A phenylalanine on a helix of the target, ribonuclease BN, lay against all three binding loops (CDRs) of the starting nanobody. Target loops nearby offered basic residues and a proline-tyrosine-methionine stretch. Every structure here, and every gain, loss or tie, was computed rather than measured.

Target: MSYRCTILGCGSSGGVPRIGMNWGSCDPDNPKNRRLRCSALIERTGSGGRTSVLIDTSPDFREQILSTRLTALDGVLYTHDHADHTHGIDDLRMVAFAMKKRVDVYFNRETGESLKTRFKYCFETPAGSPYMPMLNGHEIDGLKPIAIAGGGGTISAQPVIQCHGSIQSLGYRVSNLAYSPDINDIPPQSIPLLEGLDVWIVDALRHTPHESHFSVKQALAWVERLKPKRTILTHMTSELDYETLVRQLPEGVEPAYDGMMISFT

Starting nanobody: EVQLVESGGGVVQPGGSLRLSCAASGFTLDNYNNYWYRQAAGIERELIASISFIGEIYYVDSVKGRFTISRDNSENTMYLQMNSLRAEDTGLYYCATLDPLDRHAELVWGQGTLVTVSS

Predicted structure:
Amino acid sequence: MSYRCTILGCGSSGGVPRIGMNWGSCDPDNPKNRRLRCSALIERTGSGGRTSVLIDTSPDFREQILSTRLTALDGVLYTHDHADHTHGIDDLRMVAFAMKKRVDVYFNRETGESLKTRFKYCFETPAGSPYMPMLNGHEIDGLKPIAIAGGGGTISAQPVIQCHGSIQSLGYRVSNLAYSPDINDIPPQSIPLLEGLDVWIVDALRHTPHESHFSVKQALAWVERLKPKRTILTHMTSELDYETLVRQLPEGVEPAYDGMMISFT
Amino acid sequence: EVQLVESGGGVVQPGGSLRLSCAASGFTLDNYNNYWYRQAAGIERELIASISFIGEIYYVDSVKGRFTISRDNSENTMYLQMNSLRAEDTGLYYCATLDPLDRHAELVWGQGTLVTVSS
């Protein structure tokens, strides 16, 4: 059946504008320049309804989920443990309450250890405490796809190892769409997983190089190599004005905006 | 206002059964985490069973297999079915509740109902 990806946030770690009302080079009158922290929602629609999978719980999680009107999540995938991708995790308890079910979350070992240390109460009941955890944590088994079942059928998410400065992050591929936030290089073993894409949503932080993120130029160089049919740039700083990017980017490449919906098969 | 009222306590012989009730008002029982505690003379209250807002049930080892926690959402009432009662089950039984969404919530207690298991 059909899939849809909704970009819930496409800003860098500080968002756009940054606290202090710093819009940088972004036109503050253009609503597409208001960028929440990175997260994406992937949905599959079928005869039994919808299957909904969230990638990351940003600090803007509450606003992002309210904008979707969702009352359930069939799974949450984490890319890595940085604050701008994880600090909305506590608000998953509201989803668990609405669903009357613990929320299933997925991470690699390193991210899982970090989250269980920082947010232990989400995963385990302390001795003597009347509180119960609201999440089920699942460690990803190597590079095996993650199957998440729901009313719309199964969403199979393929983890894709990415370089992110001194650590690794995970991108995720579903069918012919890949979501690659927080990336500055693609390891050789991951390149085949990013071939044949209809849609590539990829980190492009700013114009100048950065230690842990692609610049716009670096992302475009990979677009030339991988040749996705459509490329959408995300994780953008306040230095990247939406309309300026639209005019400057090559055909088939466009900047994201919060709420952008992408249908794919 | 959140309130709990226990009933069903009494005197029973070893090996007997009792069914305790906990009538809730001021909240919807199945949206809260709900608990049975007991207190024997000279001992602190101990958790013995719970049923969470998602229906997950927990028993301490000393009652597992003998006690059954349940709830009736249409009556907004929680129950504890106690079978194969022993002298050490004698005590004051409390129900308690906690709002799972309020990080500052404290347990709200009923007044207790006395269970005496005597030969």

Numbering is sequential along each chain, not by an antibody scheme. All mutations were made in the nanobody, each on the current lead, initially the starting design.

Glu56 to Tyr, in CDR2, was predicted to bind far worse. The glutamate had formed a salt bridge with target Arg102, and the mutant could not be placed reliably. A neutral ring cannot replace that charge pairing, which may explain the loss.

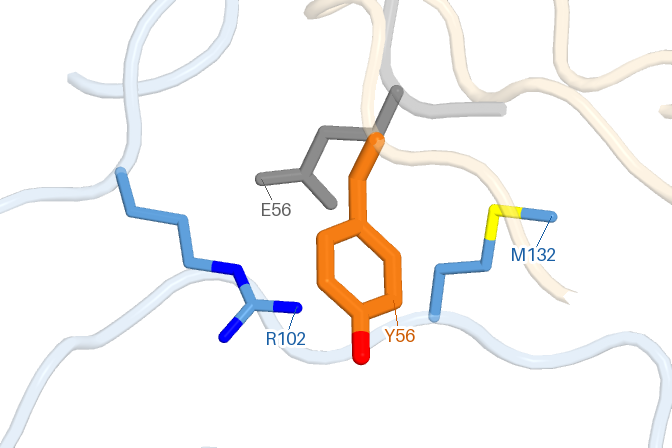
Glu56 to Tyr near target Arg102 and Met132, with the old side chain gray, the new one orange and target residues blue. Throughout, dashed lines are the polar contacts of just the one model drawn; the text follows the consensus of the predictions, so the two can differ.

Asn31 to Pro, Tyr35 to Gly, Ser52 to Arg and Ile54 to Leu together came out far behind in the prediction. These CDR1 and CDR2 positions had touched target Phe97, Lys100, Pro130 and Met132. With no dependable pose, the cause remained unclear.

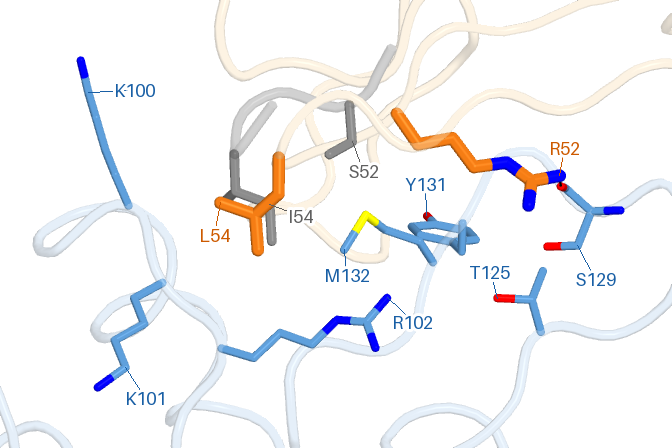
Ile54 to Leu and Ser52 to Arg, with target residues including Lys100, Arg102 and Met132.

Asn31 to Asp, in CDR1, was predicted to bind about equally well and was not kept. Contact with target Phe97 remained, while the hydrogen bond to target Lys100 became a salt bridge. Surface charge pairs often gain little because water competes for both partners.

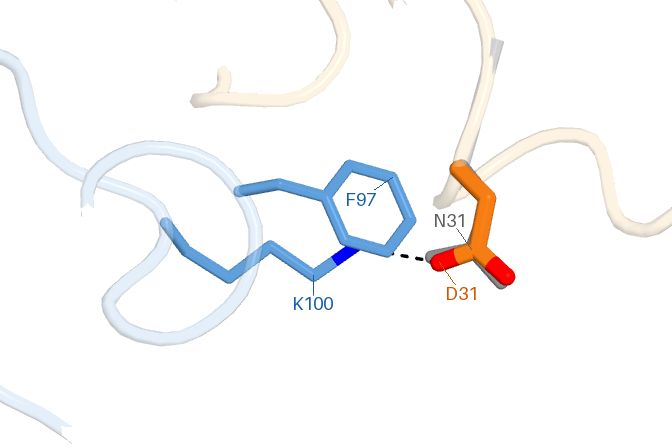
Asn31 to Asp beside target Phe97 and Lys100.

Asn31 to Gly came out behind in the prediction. Glycine only grazed target Phe97, and the hydrogen bonds to target Lys100 disappeared from both this position and the backbone of nanobody Asp30. A side chain here probably helped seat the loop.

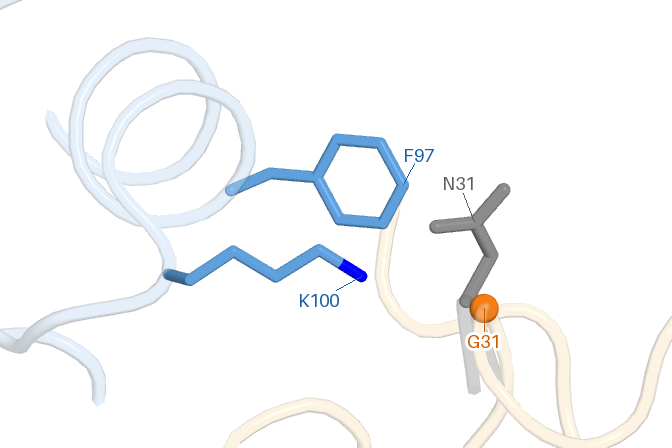
Asn31 to Gly beside target Phe97 and Lys100.

A mutant combining Phe53 to Leu in CDR2 with His104 to Gly, Ala105 to Trp and Leu107 to Arg in CDR3 was predicted to bind far worse. Phe53 had rested against target Ala96, Phe97, Lys100 and Met134, and the others had met target Pro130 or Tyr131. Both patches may have suffered, but no trustworthy pose emerged.

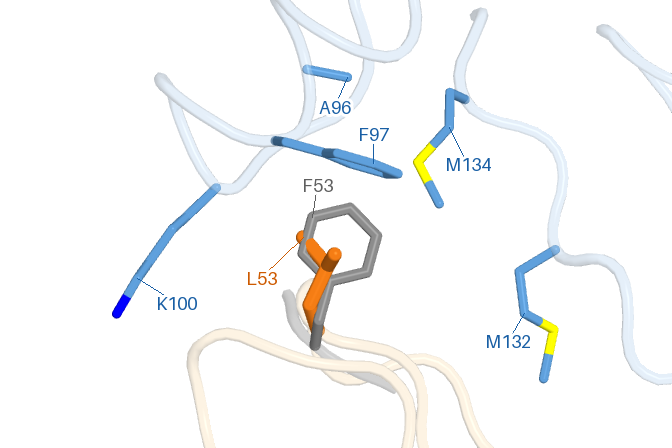
Phe53 to Leu among target Ala96, Phe97, Lys100, Met132 and Met134.

Tyr35 to Trp, Phe53 to Tyr, Ile54 to Thr and Leu98 to Pro left the nanobody far behind in the prediction, again without a reliable placement. Leu98, in CDR3, had packed against target Pro130 and Tyr131. Proline might have distorted that loop, although all three CDRs changed at once.

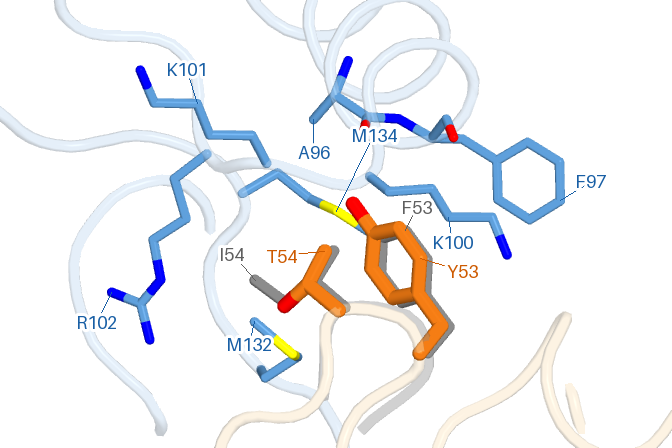
Phe53 to Tyr and Ile54 to Thr, overlaid on the current lead's pose near target Phe97, Lys100 and Met134.

With Tyr35 to Arg, Ser52 to Arg, Leu101 to Trp and Asp102 to Thr, predicted binding was far worse. The original residues had contacted a largely nonpolar surface including target Met94, Phe97, Pro130 and Met132. Added charge and bulk may have suited it poorly, but the pose was too uncertain to tell.

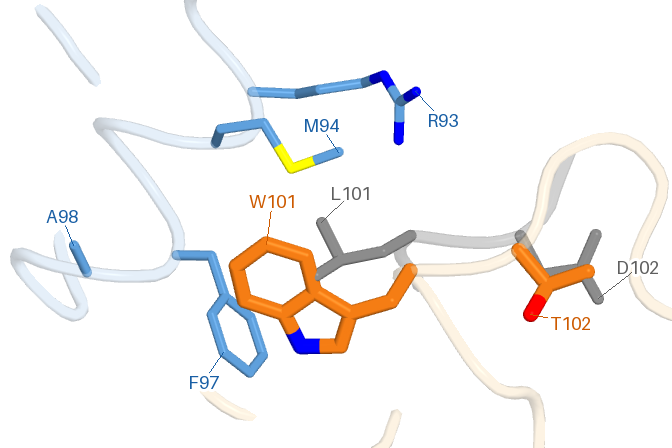
Leu101 to Trp and Asp102 to Thr, overlaid on the current lead's pose near target Arg93, Met94 and Phe97.

Tyr35 to Leu, in CDR1, was predicted to bind better and became the current lead. Leucine gave up a hydrogen bond to the backbone of target Pro130 but still packed against that residue. Nanobody Asn33 now bonded to that backbone, and nanobody Leu47 reached target Gly128. The smaller side chain may have let its neighbors settle closer.

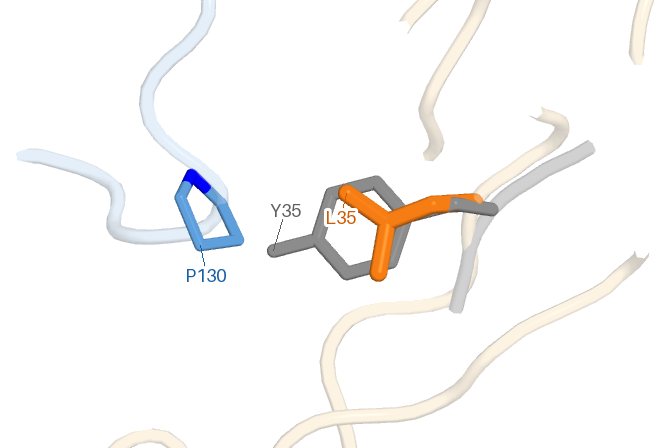
Tyr35 to Leu beside target Pro130.

Arg103 to Tyr, in CDR3, came out level in the prediction and was not retained. A salt bridge to target Asp90 became a hydrogen bond, and contact with target Tyr121 was lost, but packing against target Arg93 replaced a close approach of like charges. These effects plausibly cancelled, while the backbone hydrogen bond to target Tyr131 persisted.

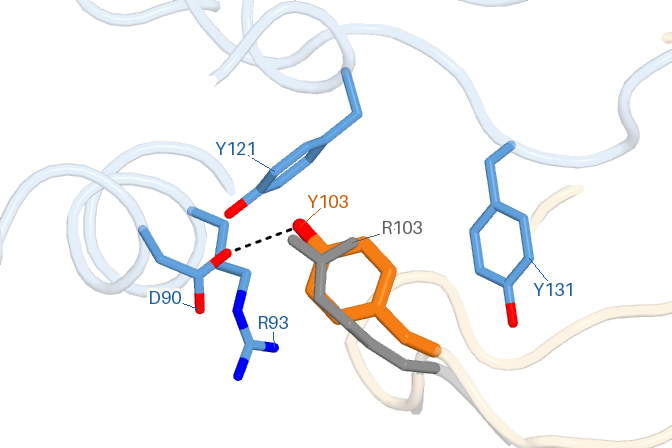
Arg103 to Tyr among target Asp90, Arg93, Tyr121 and Tyr131.

Asn31 to Asp, Asn33 to Asp, Leu35 to Tyr and Leu98 to Met were together predicted to bind far worse. The pose shifted, position 33 lost its bond to target Pro130, and packing was lost at target Gly128 and Met134 and between nanobody Pro100 and target Phe97. Asp31 alone had been neutral, casting suspicion on the other mutations, including the return to Tyr35.

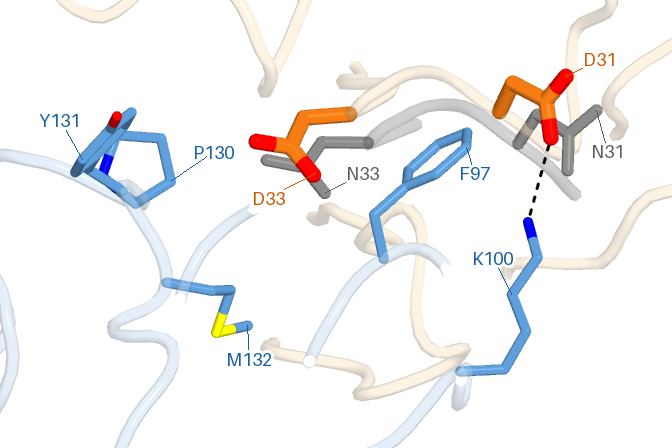
Asn31 to Asp and Asn33 to Asp, with target residues including Phe97, Lys100 and Pro130.

Phe53 to Glu fell far behind in the prediction. Glutamate still touched target Phe97 but no longer Ala96 or Met134. Despite new contacts from nanobody Ile54, hydrogen bonds from nanobody Asn31 and Leu101 were lost. A charged group was probably a poor substitute for a ring on this hydrophobic patch.

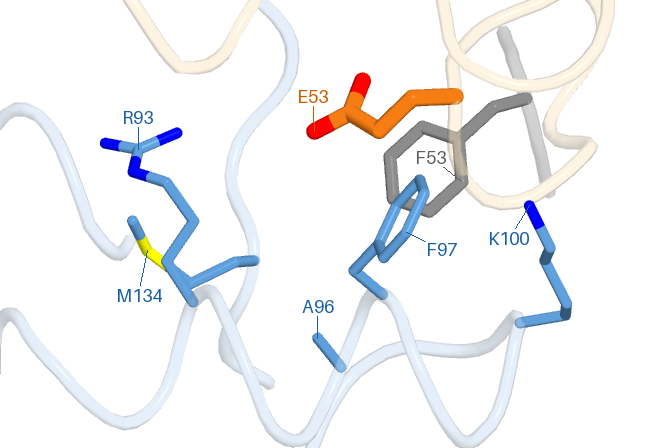
Phe53 to Glu among target Arg93, Ala96, Phe97, Lys100 and Met134.

The mutant carrying Asn33 to Trp, Leu35 to His, Ile54 to Ala and Tyr58 to Arg came out ahead in the prediction and became the current lead. In CDR1, Trp33 spread across target Tyr131, Met132 and Met134, while His35 took over the hydrogen bond to the backbone of target Pro130. In CDR2, Ala54 kept contact with target Lys100 but not Lys101, Ser50 gained contact with target Met132, and position 58 stayed peripheral. Aromatic rings pack well against methionine, making Trp33 a plausible contributor, but no mutation was tested separately.

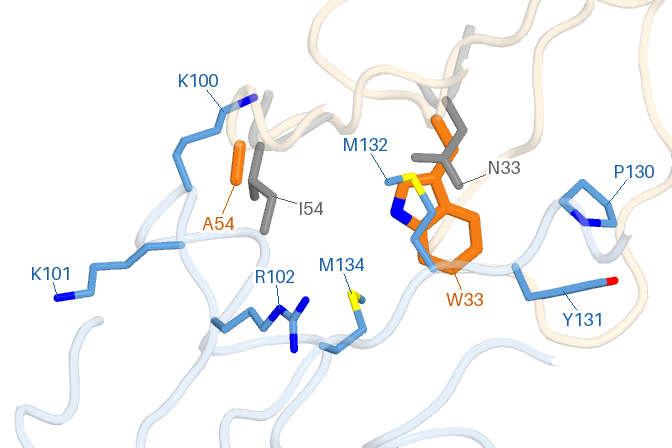
Asn33 to Trp and Ile54 to Ala, with target residues including Lys100, Tyr131, Met132 and Met134.

Trp33 to Met, Ser50 to Gly, Phe53 to Val and Arg58 to Ser gave a mutant predicted to bind far worse. Neither Met33 nor Val53 reached target Met134, Val53 also lost target Ala96, and Gly50 only brushed target Met132. The smaller residues apparently left the patch underfilled.

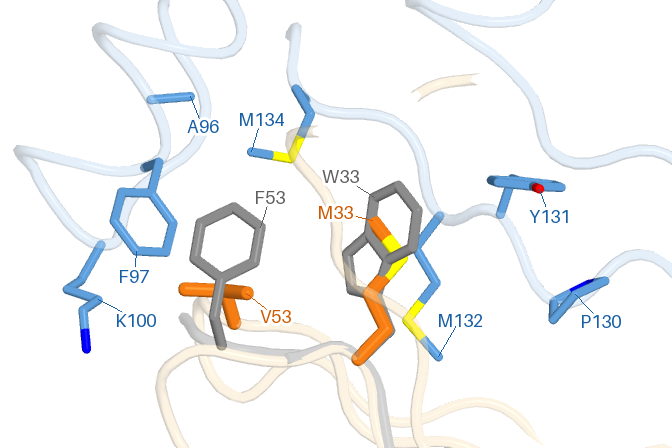
Trp33 to Met and Phe53 to Val, with target residues including Ala96, Phe97, Met132 and Met134.

Phe53 to Met, Arg58 to Lys, Leu98 to Ile and Asp102 to Phe came out far behind in the prediction. Met53 lost target Ala96 and Lys100, Ile98 lost target Tyr131, and the other two made only glancing contacts. Thinner packing was a likely cause, though no single mutation could be blamed.

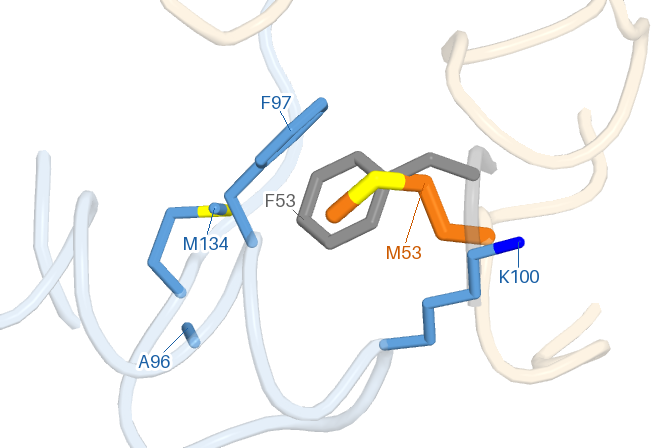
Phe53 to Met among target Ala96, Phe97, Lys100 and Met134.

Leu101 to Asp, in CDR3, was predicted to bind far worse. Aspartate kept the backbone hydrogen bond to target Arg93 and added a salt bridge to it, but abandoned target Met94 and Phe97. That nonpolar contact seemed to be worth more than the new charge pair.

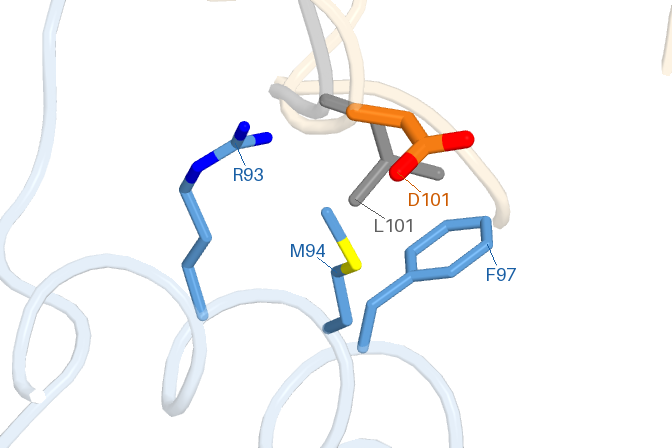
Leu101 to Asp beside target Arg93, Met94 and Phe97.

The best design overall differed from the start by Asn33 to Trp, Tyr35 to His, Ile54 to Ala and Tyr58 to Arg. It was predicted to bind far better than the starting nanobody, with a confidently modelled interface.

Final nanobody: EVQLVESGGGVVQPGGSLRLSCAASGFTLDNYWNHWYRQAAGIERELIASISFAGEIRYVDSVKGRFTISRDNSENTMYLQMNSLRAEDTGLYYCATLDPLDRHAELVWGQGTLVTVSS

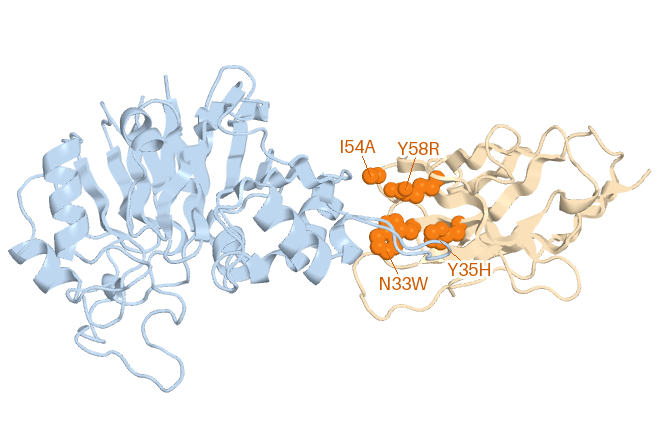
The final complex, with the target pale blue, the nanobody pale orange and side chains that differ from the start as orange spheres.

Against this target, the predictions favored broad hydrophobic coverage: nanobody Phe53 and Leu101 around target Phe97 and, on evidence from combined mutations, nanobody Trp33 and Leu98 along the target loop from Pro130 to Met134. At nanobody position 35, they favored a medium-sized residue against target Pro130, either leucine or, alongside Trp33, histidine. Polar support came from nanobody Glu56 facing target Arg102 and from Asn or Asp at 31 facing target Lys100, while position 103 accepted Arg or Tyr. The predictions argued against acids at 53 or 101, glycine at 31, tyrosine in place of the acid at 56, and combinations that shrank the aromatic side chains at 33 and 53.